The binder covers three neighbouring features of its target, a glycerophosphoryl diester phosphodiesterase from Enterobacteriaceae: an N-terminal loop, the edge of a β-strand, and a largely nonpolar patch where that strand meets a helix.

Target sequence: MSNWPYPHVVAHRGGGKLAPENTLAAIDVGARYGHTMIEFDAKLSKDGEIFLLHDDNLERTSNGWGVAGELPWRDLLKVDAGSWYSGEFKGEPLPLLAEVADRCRQHGMMANIEIKPTTAPGR

Starting minibinder: MIYDLFIEKVTDKKTGKVYYRYYVPELGAAVTSDSNDLSEAERVLDAMNGEPADFRIVSFVEVEVQ

The predicted pose of the binder on its target:
Amino acid sequence: MSNWPYPHVVAHRGGGKLAPENTLAAIDVGARYGHTMIEFDAKLSKDGEIFLLHDDNLERTSNGWGVAGELPWRDLLKVDAGSWYSGEFKGEPLPLLAEVADRCRQHGMMANIEIKPTTAPGR
Amino acid sequence: MIYDLFIEKVTDKKTGKVYYRYYVPELGAAVTSDSNDLSEAERVLDAMNGEPADFRIVSFVEVEVQ
Repeated sequence: MSNWPYPHVVAHRGGGKLAPENTLAAIDVGARYGHTMIEFDAKLSKDGEIFLLHDDNLERTSNGWGVAGELPWRDLLKVDAGSWYSGEFKGEPLPLLAEVADRCRQHGMMANIEIKPTTAPGR
Repeated sequence: MIYDLFIEKVTDKKTGKVYYRYYVPELGAAVTSDSNDLSEAERVLDAMNGEPADFRIVSFVEVEVQ
């Protein structure tokens, strides 16, 4: 029997349909709508920084292109991960996991972090 | 600080997929991974804590979900 103590309903990728997925903005929106737990996708940059992104590639949810795990953080930090969703979120960065942790703590939110394998085609 | 760490090896009955859930209620954090690599999960949990921590495994169970 599972001892999983967390709610069955969580904000998928930080904000569901109300903000760009896997961003700090999605955490703020999720908190505003009363979510107590958010799920995120984490992976490594080429140089080992832990940041949030679901896909192997950058193209669906950002203005970047290519396999994210093959880029160093200094290049990933330049990426706009918000404009694809709407102009309201222009300039929203790919967040570091440490930044996500701080923001969840500020809102009193629990987090479920899904580790995306670094050994998929990009690692 | 020493946190209590719970681990579940989960089998999704519909797909047969096996994955691991690591959770620390005291921290309000959980990690899911296809891997049983404890060090990988602890690296994520350290980041969620904001600093390195010690984790004591207090539960390891196998479960099925649908």

The binder's third strand pairs with the target's strand from A111 to I115. Its helix lies against target I50, L97 and A101, and its first two strands meet the loop from target S2 to Y6. All structures and binding outcomes here are predicted, and none is measured. Each mutant carries substitutions in the binder and is compared with the reference, the top-ranked design at that point.

## Mutant 1: P25Q, A41E, R43T

With P25Q, A41E and R43T, the design ranks far lower, and the model cannot place it reliably. In the reference, the binder's loop residue P25 grazes target P5 and Y6, while in its helix A41 grazes target I115 and R43 rests on target I50. The three effects cannot be separated.

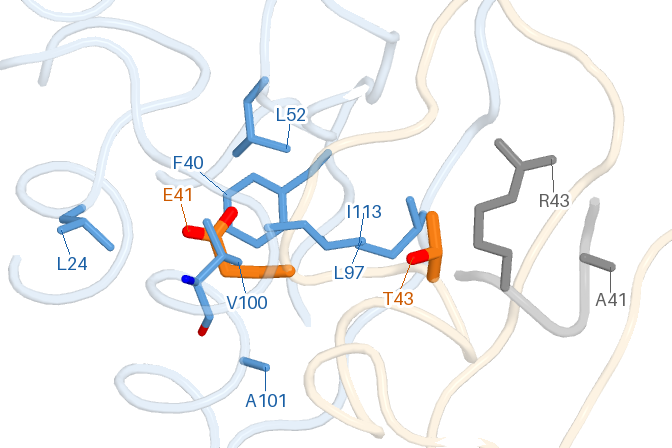
R43T and A41E laid onto the reference pose near target F40, L97 and I113, with old side chains gray, new ones orange and target residues blue. In every panel, a dashed line is a polar contact in that particular model; the description keeps to bonds found in a majority of the models.

## Mutant 2: R21K

R21K leaves the ranking essentially unchanged. In the binder's second strand, arginine hydrogen-bonds to target S2 and lies against target W4. Lysine keeps the charge but loses the bond and only brushes W4. These contacts seem dispensable, though a new hydrogen bond from binder T32 to target N112 may compensate.

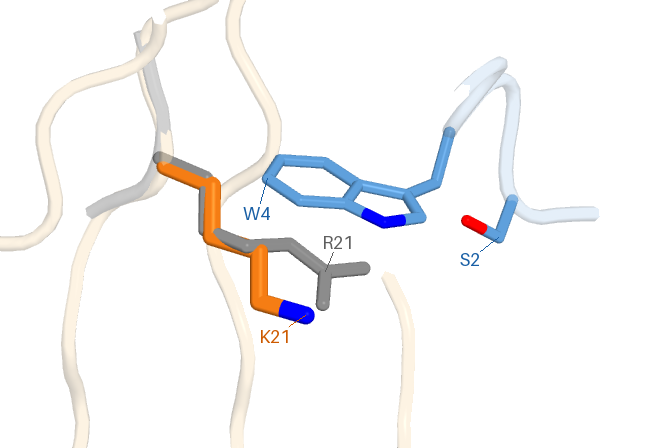
R21K beside target S2 and W4.

## Mutant 3: E8H, Y23R, A41E

Together, E8H, Y23R and A41E make binding far less likely, by the model. Binder E8 loses its hydrogen bonds to target S2 and N3. Where tyrosine spans target N3 to Y6, arginine reaches only W4, and binder R21 and A29 also lose their hold on the loop. E41 meets the nonpolar target I115, a poor partner for a charge. Any of these changes could contribute.

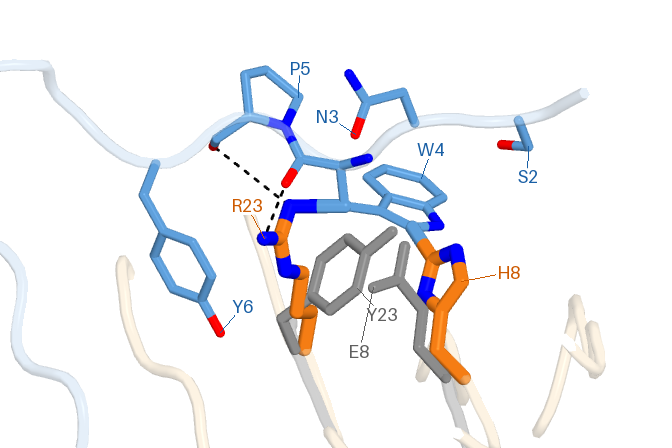
Y23R and E8H along the target loop from S2 to Y6.

## Mutant 4: R21F, A29L

The mutant with R21F and A29L ranks about level with the reference. Phenylalanine keeps the contact with target W4 but cannot hydrogen-bond to target S2. In the pairing strand, L29 lightly touches target W4 and A111, and the backbone bond to target Y6 disappears. New contacts from binder F6 and T32 may offset the losses.

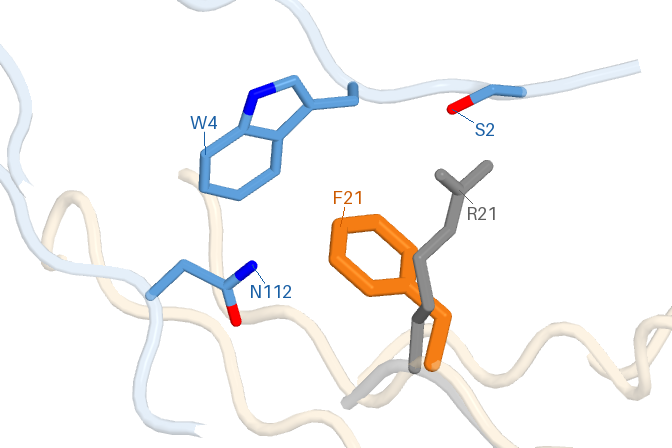
R21F with target S2, W4 and N112.

## Mutant 5: A29M, V31P

A29M with V31P ranks much lower, with no dependable binding arrangement. In the reference, binder A29 bonds through its backbone to target Y6, and V31 leans on target I115. Proline lacks an amide hydrogen and distorts β-strands, making it a plausible cause, although it is not tested alone.

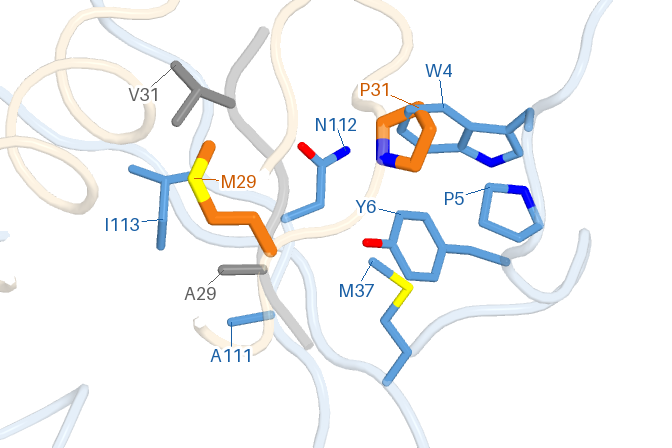
V31P and A29M laid onto the reference pose near target Y6, A111 and I113.

## Mutant 6: A29G, A30Q, A41L

The combination of A29G, A30Q and A41L is expected to hurt binding severely, and its position on the target is uncertain. Binder A30 normally sits against target W4, Y6 and N112, with backbone bonds to target A111 and I113. A flexible glycine next door could loosen this pairing, but either other substitution could be responsible.

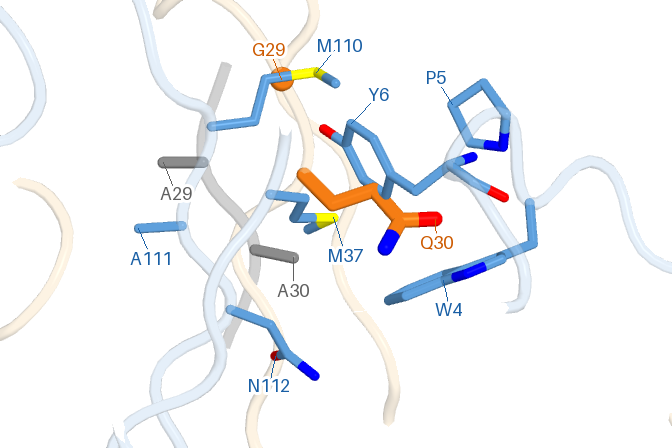
A30Q and A29G laid onto the reference pose near target W4, Y6 and N112.

## Mutant 7: A29S

A29S alone drops the design far down the ranking, and no convincing complex forms in the model. Serine could still make alanine's backbone bond to target Y6, so the contacts do not explain the fall. Since leucine is tolerated alongside R21F, polarity seems a likelier problem than size.

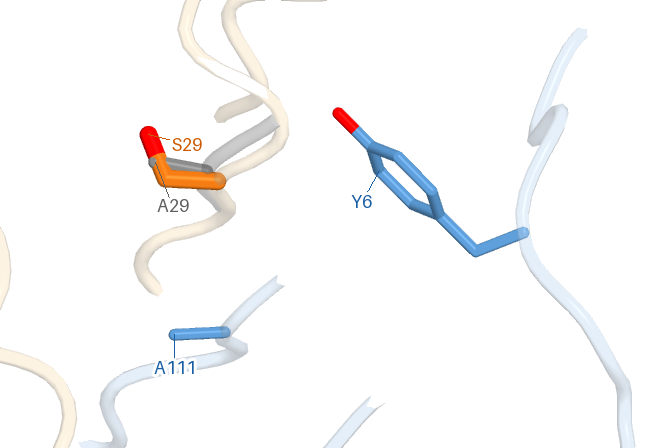
A29S laid onto the reference pose beside target Y6 and A111.

## Mutant 8: A30G, V44S

A design carrying A30G and V44S is much less likely to bind, by the model, which finds no settled placement for it. Glycine removes the methyl group facing target W4 and Y6. Serine puts a hydroxyl where the binder's helix meets target L97, I113 and I115. Both remove nonpolar surface, and either might be costly.

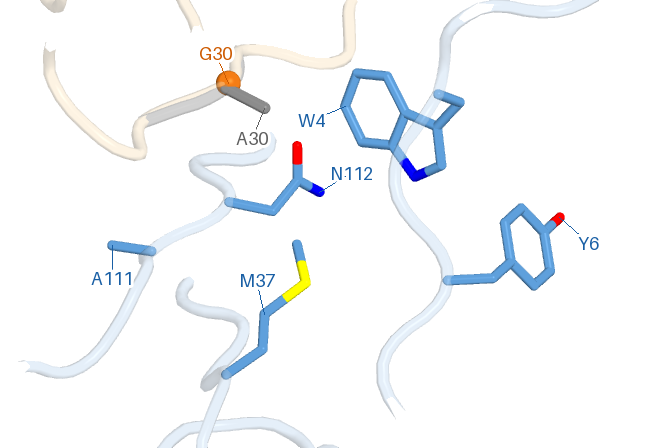
A30G near target W4, Y6 and N112.

## Mutant 9: S33V, V63F

S33V and V63F together rank lower. At the end of the pairing strand, valine touches target I115 as serine does. In the binder's last strand, phenylalanine keeps the contact with target S2 and adds target M1. The added contact gives no explanation for the decline.

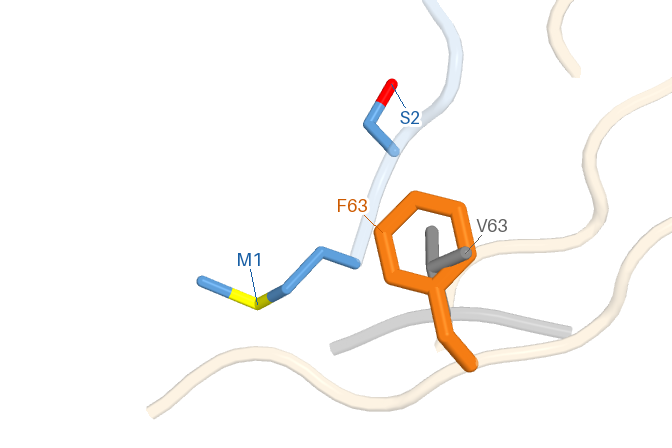
V63F beside target M1 and S2.

## Mutant 10: P25L, A47D

P25L with A47D is expected to make little difference. Leucine sits more fully against target P5 than proline does, and aspartate keeps alanine's contact with target L97. Binder S59 gains a hydrogen bond to target N3, while binder R21 loses its bond to target S2. Position 47 may be exposed enough to accommodate a charge.

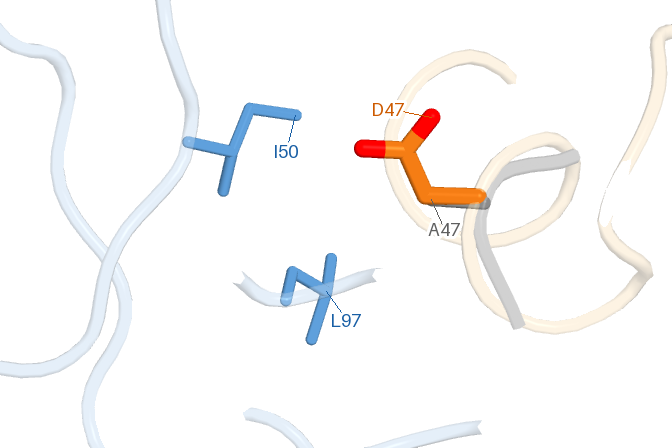
A47D beside target I50 and L97.

## Mutant 11: P25M, A30Q, A41W

The set P25M, A30Q and A41W ranks far below the reference. M25 contacts target P5 and makes a backbone bond to target Y6. Q30 preserves strand pairing and hydrogen-bonds to target N112, but gives up target Y6, while binder R21 leaves the loop. W41, for all its bulk, only skims target I115. No single cause stands out.

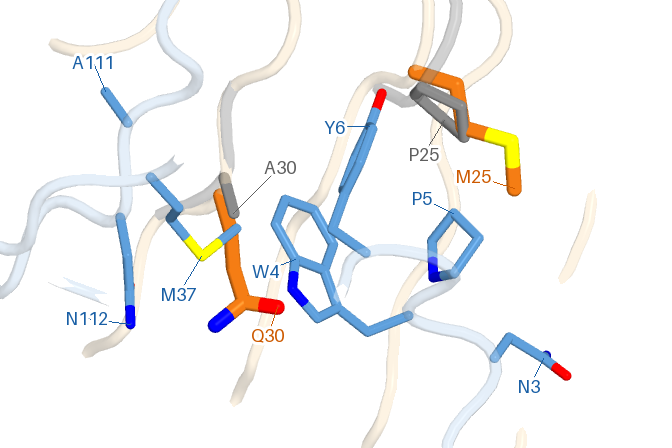
A30Q and P25M near target W4, P5, Y6 and N112.

## Mutant 12: A41L

By itself, A41L is expected to hurt greatly. Alanine's faint contact with target I115 vanishes, and elsewhere binder E8 loses its bonds to target S2 and N3. A larger side chain may disturb the seating of the binder's helix. That inference fits the glutamate and tryptophan mutants too, although they carry other changes.

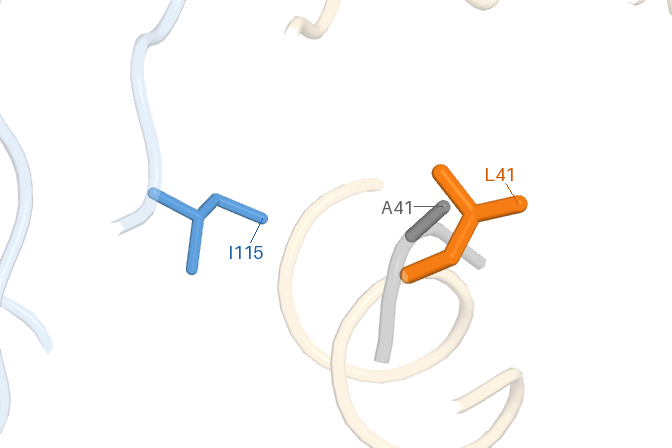
A41L beside target I115.

## Mutant 13: M48W, F60E

M48W with F60E ranks higher and becomes the reference. Methionine, in the binder's helix, touches target L97, A101 and I113. Tryptophan keeps these and the backbone bond to target R105, and extends to target F40, V100, C104 and A111. Binder R43, V44 and A47 lose some contact. Position 60 makes no lasting contact in either form, so better filling of the nonpolar pocket is the likely explanation, though it is not isolated.

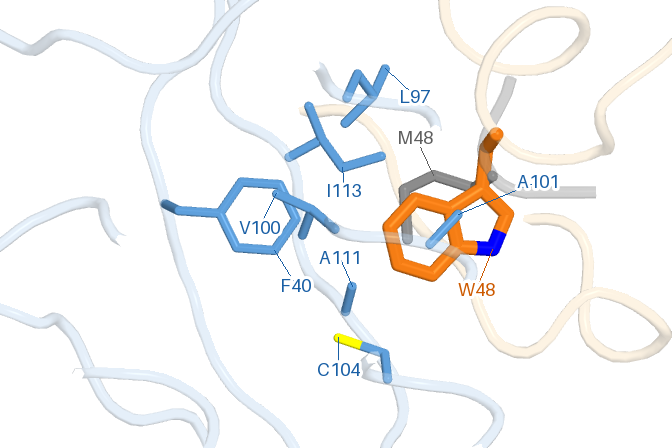
M48W among target F40, L97, A101, C104 and I113.

## Mutant 14: A47N

A47N lowers the predicted likelihood of binding. Alanine now only grazes target I50, L97 and A98, whereas asparagine presses on the first two and hydrogen-bonds to the backbone of A98. The contacts do not account for the loss, and the earlier tolerance of aspartate argues against blaming polarity alone.

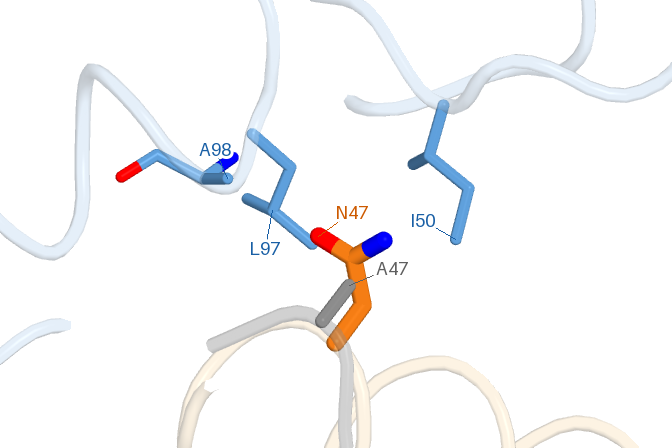
A47N beside target I50, L97 and A98.

## Mutant 15: Y23L

Y23L is expected to help, and is carried forward. In the reference containing W48, the binder's tyrosine no longer holds the target loop consistently. Leucine settles against target W4 and Y6, suggesting that a compact nonpolar side chain fits these rings better in this arrangement.

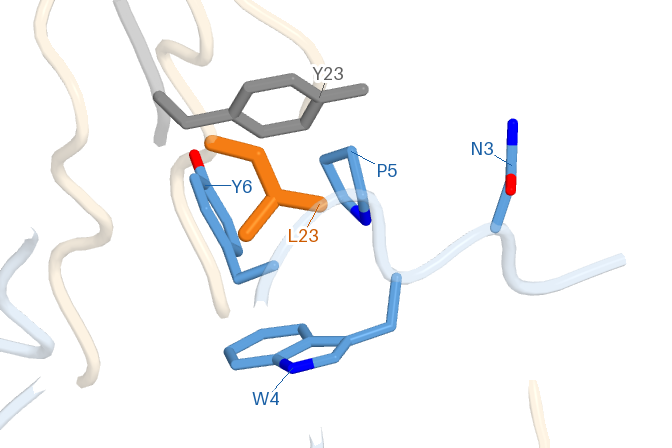
Y23L beside target N3, W4, P5 and Y6.

## Mutant 16: R21I, E40Q, N49T

With R21I, E40Q and N49T, the ranking falls. Isoleucine loses the bond to target S2 and most contact with target W4, and binder E8 also loses its bond to S2. In the helix, Q40 still meets target I115 and T49 still brushes target R105. A looser hold on the loop may matter, although earlier mutants lose the R21 bond without penalty.

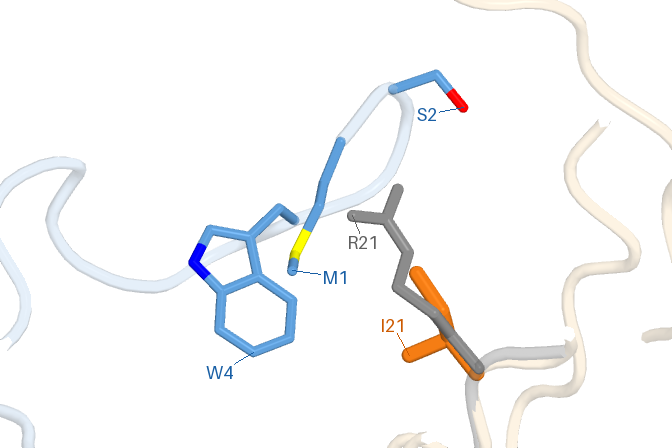
R21I near target M1, S2 and W4.

## Mutant 17: V18I, T32I, E40L

V18I, T32I and E40L give a design more likely to bind, by the model, and all three enter the reference. I32 trades threonine's hydrogen bond to target N112 for nonpolar contact while preserving backbone pairing with target I113 and I115. L40 replaces a charge beside I115 with a better-matched hydrocarbon. Position 18 stays off the interface. Binder V44 regains target L97, while binder R21 leaves the loop and L23 loses target Y6. The gain belongs to the set.

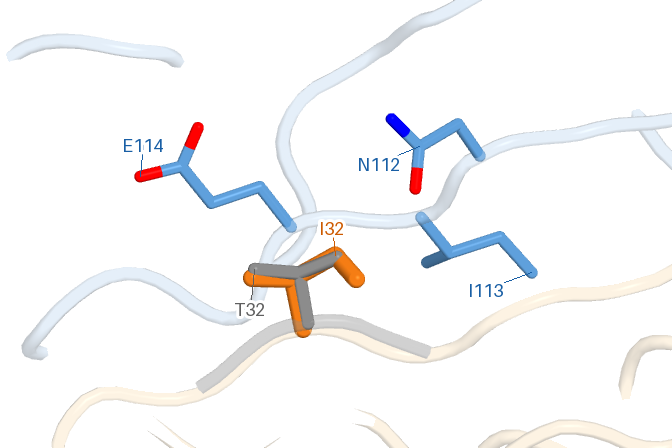
T32I beside target N112, I113 and E114.

## Mutant 18: I32V, L40E

I32V paired with L40E ranks lower. The shorter valine keeps the backbone bonds but no longer reaches target N112, and glutamate returns a charge beside target I115. Contact with target L97 shifts from binder V44 to W48. This supports a role for I32, L40 or both.

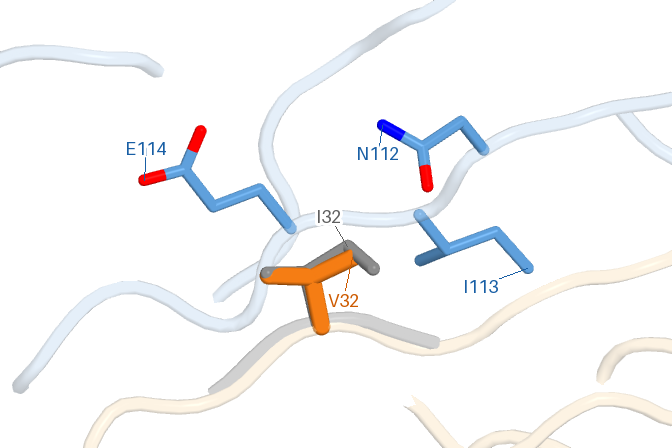
I32V beside target N112, I113 and E114.

## Mutant 19: G28F, A30M

G28F and A30M produce no clear change in rank and are not kept. Phenylalanine adds contacts with target Y6 and M110, and methionine reaches target N112 as well as W4. Both retain their backbone pairing. This end of the strand appears to accept bulk without rewarding it.

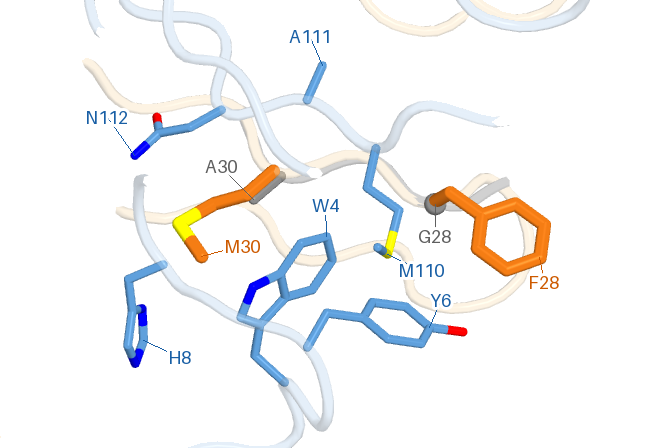
A30M and G28F near target W4, Y6, M110 and N112.

## What the target favors

The best design overall is mutant 17, which carries V18I, Y23L, T32I, E40L, M48W and F60E. It ranks far above the start, and its interface is predicted with confidence.

Final minibinder: MIYDLFIEKVTDKKTGKIYYRYLVPELGAAVISDSNDLSLAERVLDAWNGEPADFRIVSEVEVEVQ

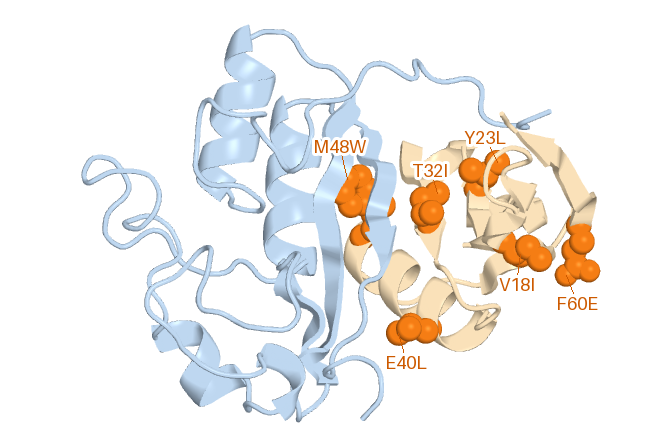
The final complex, with the target pale blue, the binder pale orange and side chains that differ from the start as orange spheres.

The predictions favor an intact binder strand, with positions 28, 30 and 32 bonded through the backbone to target A111, I113 and I115, and nonpolar side chains around it. Tryptophan at binder position 48 fills the pocket lined by target F40, A101, C104 and I113. Binder V31, L40 and V44 cover target I115, I32 lies against target N112, and L23 meets target W4. Of these choices, only L23 is shown to raise the ranking on its own.

The predictions disfavor leucine at binder position 41, where alanine is the safest choice, along with serine at 29 and asparagine at 47. Proline or glycine introduced into the pairing strand and serine at 44 are also suspect, though seen only in combinations. Extra hydrogen bonds and extra contact do not reliably improve predicted binding.